# Tuning a nanobody against UPF0235 protein DDZ37_03685

A surface that mixes oily and charged side chains poses a chemical problem: covering the oily groups releases water favourably, but burying a charge without a partner is costly. The site on UPF0235 protein DDZ37_03685, from Spirochaetota, presents this mixture across helices and strands. All structures and outcomes here are model predictions, and experiments might show otherwise.

Target (possibly a single domain of the protein): MKRSSSQCWVERGTAIVRDDLDAKLRYLGPALRQEKEGTVLAVTVLPHASQNVVAGFRNGRLLVKVSTAPEKGKANEAVLELVAEFLGIAPSALRLLRGQTSRNKFILLQRIG

Starting nanobody: EVQLVESGGGQVETGGSLRLSCQASGSTLSSYDIAWFRQRPGKEREFVATIYSDGDDTTYGSSVKGRFTISRDNAKSTVYLQMNSLKPEDTAVYYCYAPGIRSSSWGQGTQVTVSS

Co-folded model of the target and the binder:
């Protein structure tokens, strides 16, 4: 389907790359919370998976599967890297706020851009 | 990379029902969460529903909860959106969406028009 306006290719077949990030943030919406520190992503982590994957939502939390063993913080780094890669942003834009030793983690989305 | 094609859109009267389909190809559907979004005239895309790859869990937007049901048939590589008790406010282009780490996949959209 073609779009026809002064920005026709932005409206239909040539959507801006920014729209993909916005779509991912809207997809994450049920797991996003506004807290004192800012926007926080609620995550449930399943370690020992066959691969790293964003697996959707469960009980208002983003379900993330990682292949890394859960011990010694390696899962924390894998989760931050996976979420950053999923959003297409630098890992430094994310900070683990709570849940360093828990499957239930809270990640601060620092101001992007 | 998964490719998505929507079908089943059309015109229907207020109070009616319609079933949308999202057929996946190029990859195994069971490996992906699939979501429906919609774009109402003059509005930004909004979340409608998700079905997760891990089991039967589903999530719905507040405006459609209780009226819409998302389901999956992995043997047919298809996700369905059953829309009941339709209202004029449900008029929109409906898109299916598969979030991915490197690139997400969007369908081309199917128009749903609900008349008074």
């Amino acid at each position: 389907m073609k779009r026809s306006s002064s920005q026709c290719w932005v409206e239909r077949g040539t959507a801006i790359v920014r729209d993909d990030l916005d779509a991912k943030l809207r997809y994450l919406g049920p797991a996003l919370r506004q807290e004192k520190e800012g926007t926080v992503l609620a995550v449930t982590v399943l370690p020992h998976a066959s691969q790293n994957v964003v697996a959707g939502f469960r009980n208002g939390r983003l379900l993330v599967k990682v292949s890394t063993a859960p011990e010694k913080g390696k899962a924390n780094e894998a989760v931050l890297e996976l979420v950053a890669e999923f959003l297409g942003i630098a890992p430094s834009a994310l900070r683990l706020l709570r849940g360093q030793t828990s499957r239930n983690k809270f990640i601060l989305l620092q101001r992007i851009g | 990379e998964v490719q998505l094609v929507e079908s089943g859109g059309g015109q229907v009267e207020t109070g009616g029902s319609l079933r949308l389909s999202c057929q996946a190809s190029g990859s195994t559907l069971s490996s992906y969460d699939i979501a429906w979004f919609r774009q109402r005239p003059g509005k930004e895309r909004e979340f409608v529903a998700t079905i997760y790859s891990d089991g039967d869990d589903t999530t719905y937007g507040s405006s459609v909860k209780g009226r819409f049901t998302i389901s999956r048939d992995n043997a047919k590589s298809t996700v369905y959106l059953q829309m009941n008790s339709l209202k004029p406010e449900d008029t929109a282009v409906y898109y299916c969406y598969a979030p991915g780490i490197r690139s997400s996949s969007w369908g081309q959209g199917t128009q749903v028009t609900v008349s008074s």

Numbering runs sequentially along each chain, not by an antibody scheme. Residues belong to the binder unless marked as the target's. Each variant is built on and compared with the template, the best design so far.

## P99R

Problem: Predict the consequence of P99R, in CDR3, for target engagement.

Solution: Probably weaker engagement. P99 packs against target Y27 and F86, whereas the arginine variant cannot be placed with confidence. A long, charged side chain likely suits this aromatic patch poorly. The template stands.

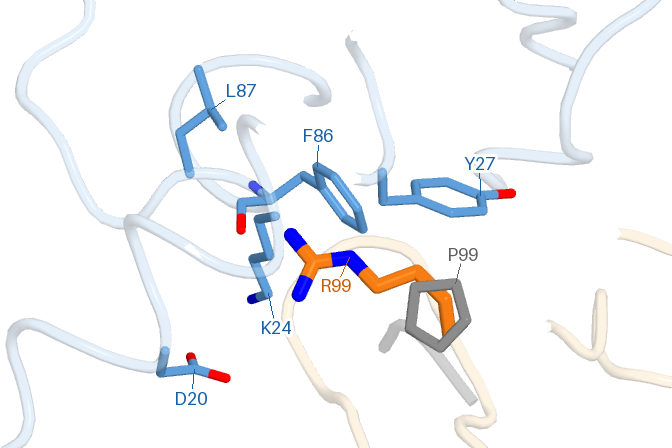
P99R laid onto the earlier pose near target Y27 and F86, with the old side chain gray, the new one orange and target residues blue. Dashes in these pictures mark polar contacts in a single prediction; the description keeps to bonds found in a majority of the models.

## Y52I

Problem: Is Y52I, in CDR2, a predicted upgrade over the template?

Solution: No, it's a sideways move, so tyrosine stays. Y52 packs against target F57 and hydrogen-bonds to its backbone; isoleucine rests on target G56 instead. The pose shifts and D54 loses its salt bridge to target R58, but R45, F47 and T50 gain packing that may compensate.

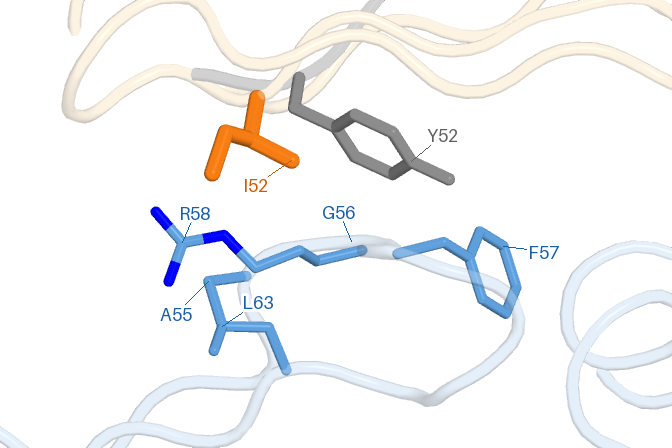
Y52I beside target G56, F57 and R58.

## R102Q

Problem: Which direction does predicted binding move with R102Q, in CDR3?

Solution: Nowhere; it stays about flat. R102 forms a salt bridge with target E85, which glutamine only grazes in a shifted pose. The charge pair seems to add little, perhaps because water competes for it. Arginine remains.

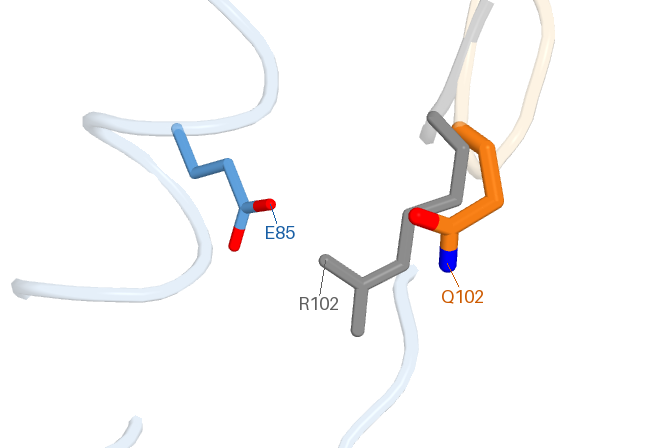
R102Q near target E85, with the old binder laid onto the new pose.

## D57Q

Problem: Is D57Q, in CDR2, harmful or helpful to the modelled complex?

Solution: Helpful, and this variant becomes the template. Aspartate brushes target R58, and glutamine brushes target F57, which explains little. The benefit may be indirect, since the pose shifts and Y52 gains packing against target P30.

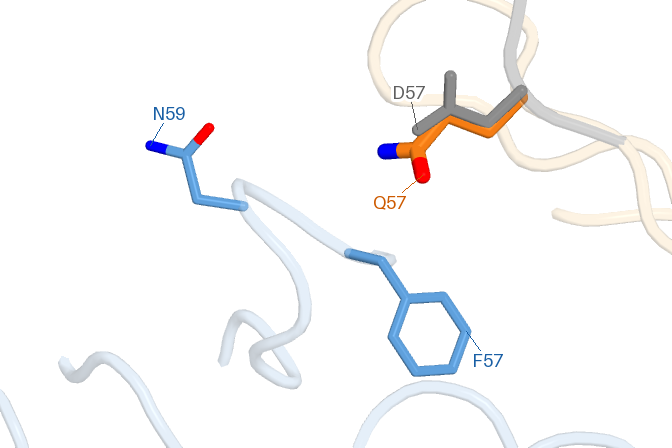
D57Q near target F57 and N59, with the old binder laid onto the new pose.

## D54E

Problem: How does D54E, in CDR2, affect the computed thermodynamic favourability of binding?

Solution: It is essentially unaffected. D54 packs against target R58 and pairs with its charge, while the longer glutamate only skims target F57 and R58. This salt bridge also looks dispensable. The template keeps aspartate.

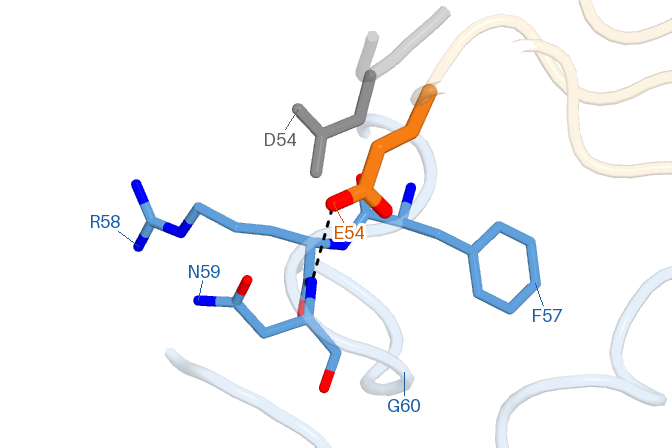
D54E beside target F57 and R58.

## S31Y, Y97F and G100A

Problem: Predict the consequence of S31Y in CDR1, with Y97F and G100A in CDR3, for engagement.

Solution: Probably weaker engagement, so none is kept. In the template, S31 has no steady contact, Y97 packs against target A23, and the G100 backbone hydrogen-bonds to target K24. The variant adds bulk at two positions and removes a hydroxyl at the other. It yields no reliable pose, and no single substitution can be blamed.

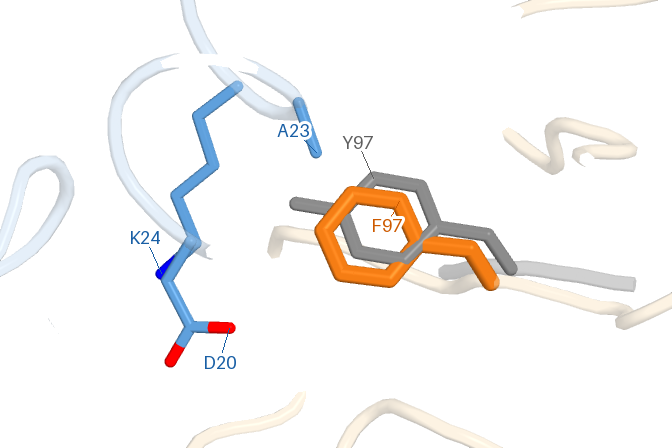
Y97F near target D20, A23 and K24.

## P99A

Problem: Is P99A, in CDR3, a predicted upgrade over the template?

Solution: No, it's a large downgrade, and proline stays. Without the ring that meets target Y27 and F86, the placement becomes uncertain. Since both a small and a large replacement fare badly, proline probably contributes a particular shape and a restrained backbone.

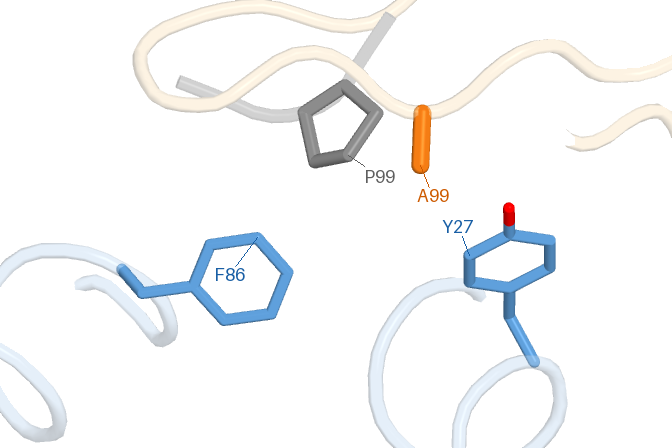
P99A beside target Y27 and F86.

## D33A

Problem: Which direction does predicted binding move with D33A, in CDR1?

Solution: Downward, so the template holds. D33 both packs against target Y27 and hydrogen-bonds to it. Alanine has no side-chain hydrogen-bonding group, and no dependable pose emerges, suggesting that the carboxylate helps position the binder.

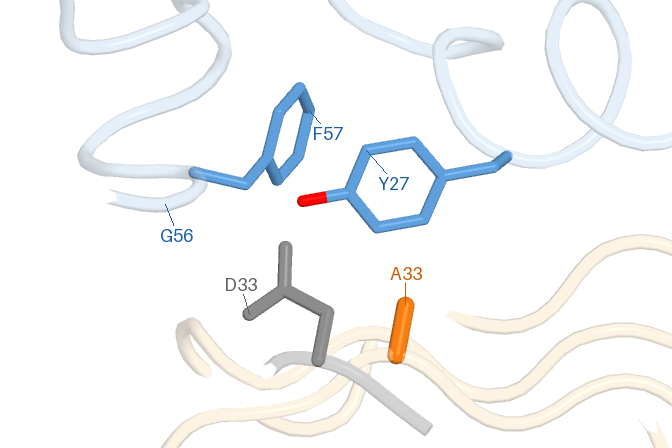
D33A near target Y27, G56 and F57.

## Y52R

Problem: Is Y52R, in CDR2, harmful or helpful to the modelled complex?

Solution: Harmful, and it is dropped. Y52 now packs against target Y27, P30 and F57 and hydrogen-bonds to the backbone of that Y27. With arginine, the pose is unresolved. Isoleucine is tolerated in the starting design, so the likely trouble is a charge among nonpolar rings.

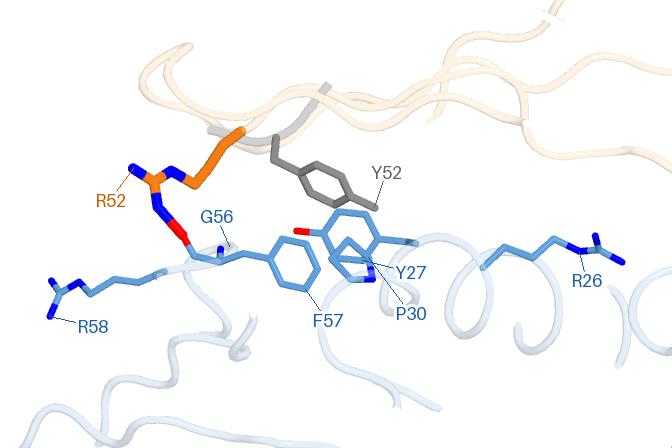
Y52R among target Y27, P30 and F57.

## D33Y and G100L

Problem: How do D33Y in CDR1 and G100L in CDR3 affect the computed favourability of binding?

Solution: It falls sharply, and neither is kept. D33 and the G100 backbone hydrogen-bond to target Y27 and K24, respectively, but the bulkier variant has no trustworthy pose. The D33A result makes the missing aspartate a suspect, although this pair cannot isolate it.

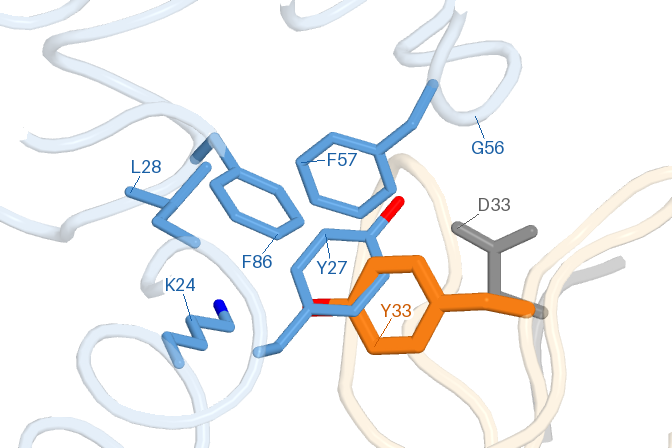
D33Y laid onto the earlier pose near target K24, Y27 and F57.

## T59W

Problem: Predict the consequence of T59W, in CDR2, for target engagement.

Solution: Probably stronger engagement, making this the new template. Threonine hardly reaches target P30, while tryptophan packs against it. A broad aromatic face suits a proline ring, which plausibly outweighs the contact that I101 loses with target L82 as the pose shifts.

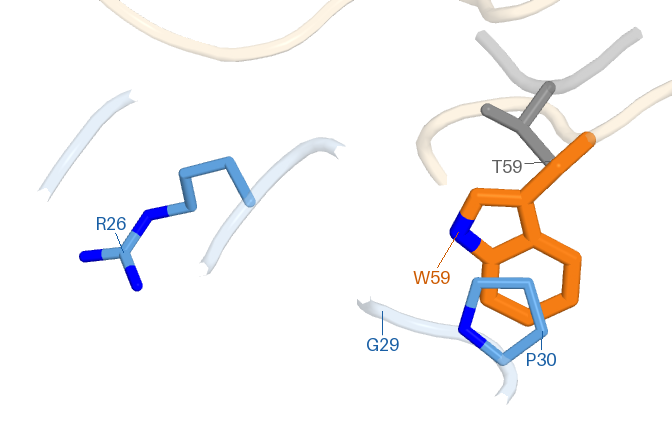
T59W beside target R26, G29 and P30.

## Y52I and P99V

Problem: Is Y52I in CDR2, combined with P99V in CDR3, a predicted upgrade?

Solution: No, it's a steep downgrade, and the template is unchanged. Position 52 keeps target F57 but loses its packing and hydrogen bond with target Y27. Valine still meets target Y27 and F86, yet the pose shifts: G100 loses its bond to target K24, and I101 leaves target E85. Removing proline may disturb the loop, though Y52I is neutral only in an earlier template and could share the blame.

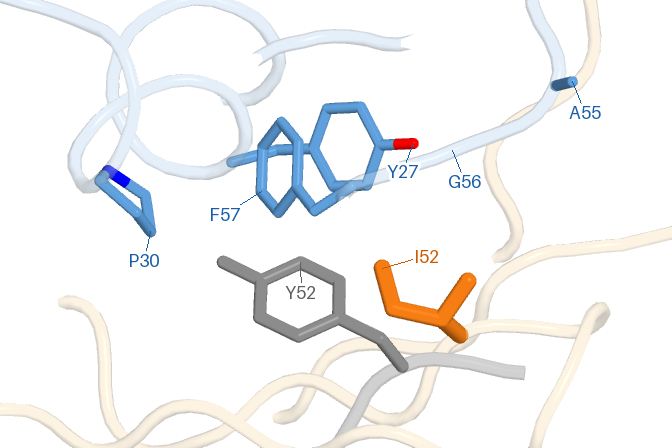
Y52I near target Y27, P30 and F57.

## D33L, Y52W and Q57K

Problem: Which direction does predicted binding move with D33L in CDR1, plus Y52W and Q57K in CDR2?

Solution: Far downward, so all are discarded. In the template, D33 and Y52 both hydrogen-bond to target Y27, while Q57 lightly touches target F57 through G60. The variant has no credible pose. A lost carboxylate, a larger ring or a positive charge near target R58 could each contribute.

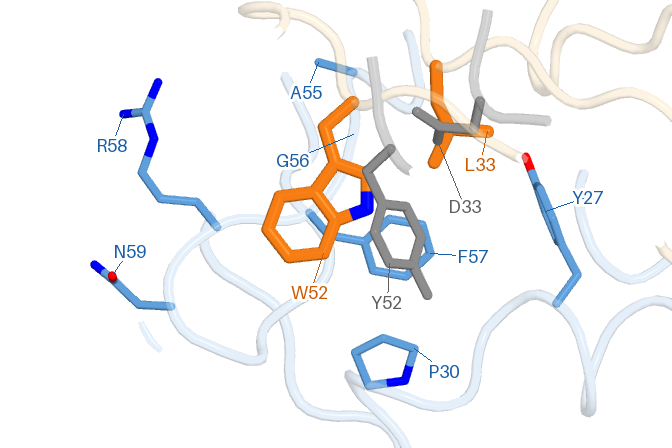
Y52W and D33L near target Y27, P30 and F57.

## D33Q

Problem: Is D33Q, in CDR1, harmful or helpful to the modelled complex?

Solution: Very harmful, so aspartate stays. Glutamine preserves the hydrogen bond and packing with target Y27, and in the shifted pose S53 gains a bond to the backbone of target A55. These contacts do not explain the drop. Aspartate's short reach or its charge may be what matters.

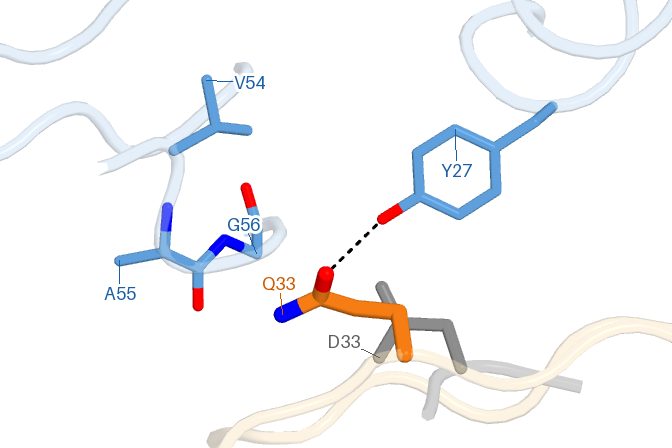
D33Q near target Y27, V54 and A55.

## W59M

Problem: How does W59M, in CDR2, affect the computed thermodynamic favourability of binding?

Solution: It goes down, and tryptophan is retained. Methionine meets target G29 as well as P30, and the shifted pose brings D54 against target R58 and I101 against target V54. Despite these additions, a flexible chain seems a poor substitute for a rigid, flat face over proline.

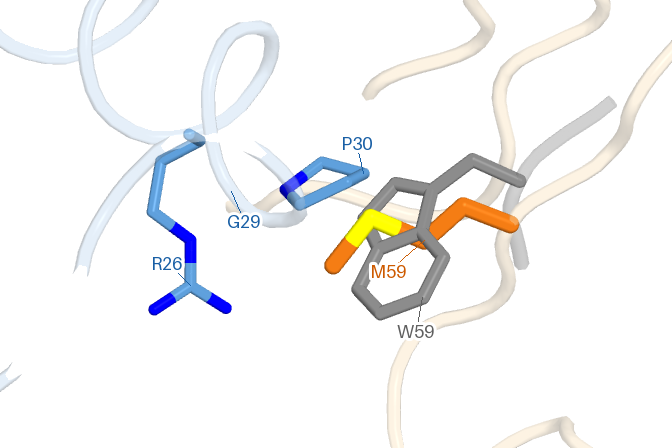
W59M beside target G29 and P30.

## T50M

Problem: Predict the consequence of T50M, in CDR2, for target engagement.

Solution: Probably weaker engagement, so threonine remains. Both side chains pack against target Y27, leaving the cause unclear. The pose shifts, perhaps because the longer methionine needs more room.

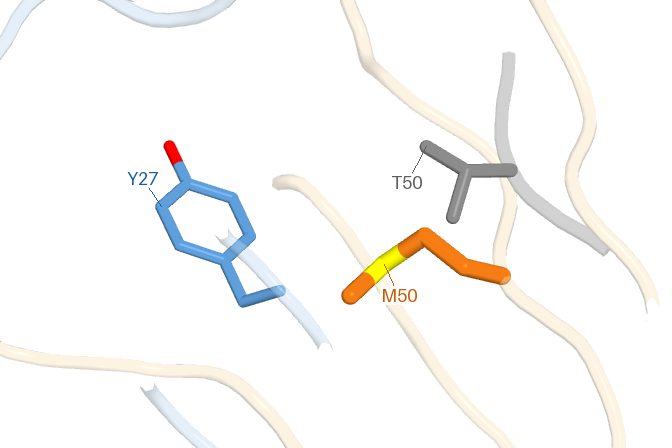
T50M beside target Y27.

## Y52F and I101L

Problem: Is Y52F in CDR2, combined with I101L in CDR3, a predicted upgrade?

Solution: Yes, it's an upgrade, and both enter the template. Phenylalanine gives up tyrosine's hydrogen bond to the backbone of target Y27 but packs against target Y27, P30 and F57. T50 now bonds to that backbone, while F47 and D54 gain packing. Leucine extends position 101's contact from target E85 to L82 and F86. Better nonpolar fit is a plausible cause, though the credit cannot be divided here.

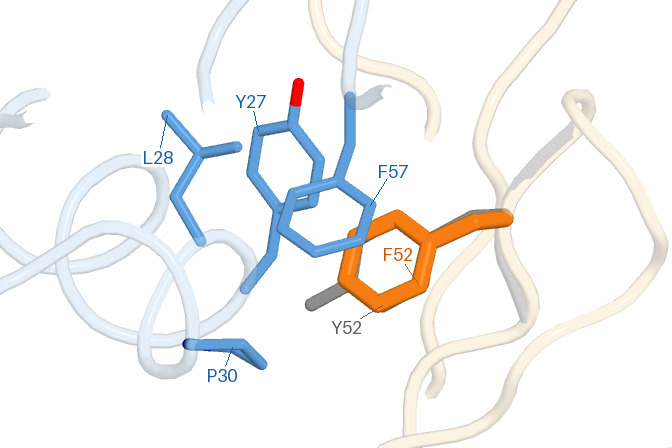
Y52F among target Y27, P30 and F57, with the old binder laid onto the new pose.

## S53A, G100L and S103G

Problem: Which direction does predicted binding move with S53A in CDR2, plus G100L and S103G in CDR3?

Solution: Upward, and all three join the template. Position 53 makes no steady contact before or after. L100 keeps the backbone hydrogen bond to target K24, so that bond does not require glycine. G103 adds a backbone bond to the same lysine, which serine lacks, perhaps because glycine bends more freely. Y97 trades a hydrogen bond with target D20 for packing against target Y27. The gain belongs to the set.

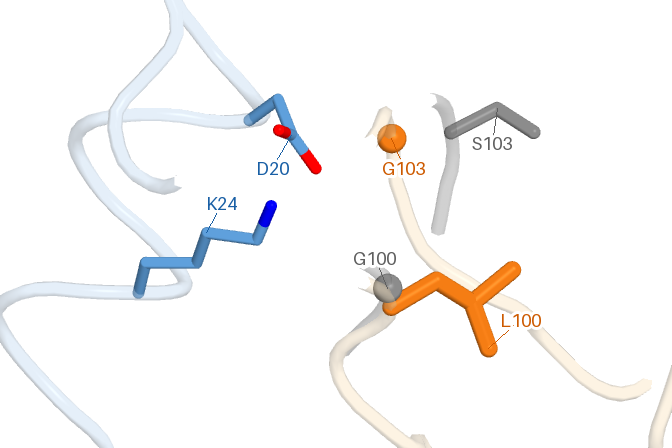
G100L and S103G near target D20 and K24.

## L101I

Problem: Is L101I, in CDR3, harmful or helpful to the modelled complex?

Solution: Neither; it is roughly neutral, and leucine stays. Leucine packs against target V54, E85 and F86, whereas isoleucine meets target V53, and P99 loses contact with target K24. Either isomer seems acceptable, hinting that Y52F supplies more of the earlier paired gain.

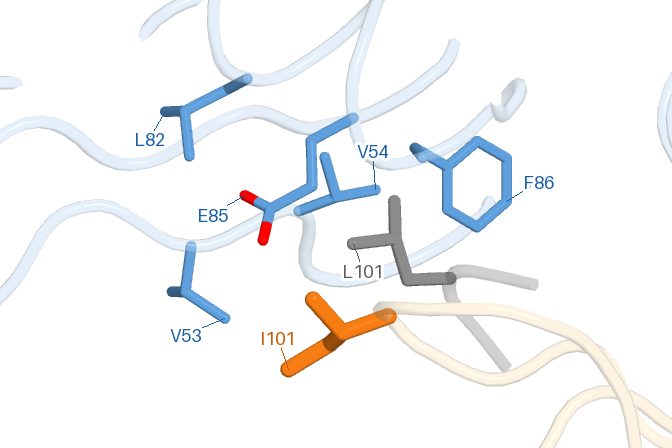
L101I near target V53, V54, E85 and F86.

## What this target wants

The best design carries Y52F, S53A, D57Q, T59W, G100L, I101L and S103G. It has a confidently modelled interface and is predicted to bind far better than the starting nanobody.

Final sequence: EVQLVESGGGQVETGGSLRLSCQASGSTLSSYDIAWFRQRPGKEREFVATIFADGDQTWYGSSVKGRFTISRDNAKSTVYLQMNSLKPEDTAVYYCYAPLLRGSSWGQGTQVTVSS

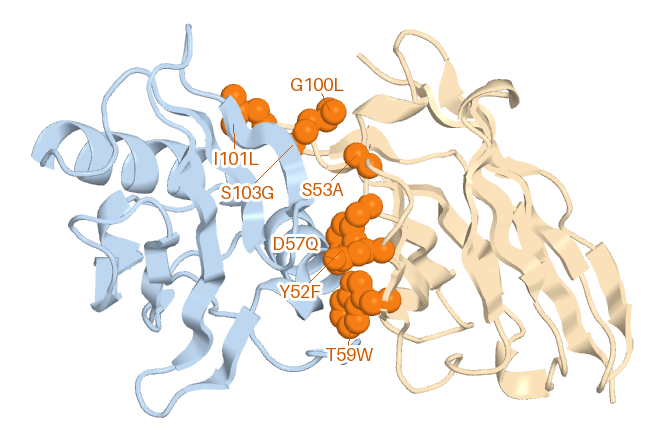
The final complex, with the target pale blue, the binder pale orange and side chains that differ from the start as orange spheres.

The predictions favor a close fit around target Y27, which D33, F47, T50, F52, W59, Y97 and P99 all contact. They favor short, acidic aspartate at 33, proline at 99 and compact threonine at 50. Near target P30, they favor aromatic faces: phenylalanine at 52 and tryptophan at 59. Neutral glutamine is preferred to aspartate at 57.

In CDR3, the favored design offers backbone hydrogen bonds to target K24 from positions 100 and 103, with glycine at the latter, and either leucine or isoleucine at 101. The salt bridges from positions 54 and 102 appear to matter less.

The predictions argue against replacing D33 or P99, placing arginine at 52, or using methionine at 50 or 59, even when the replacement appears to preserve or add contacts.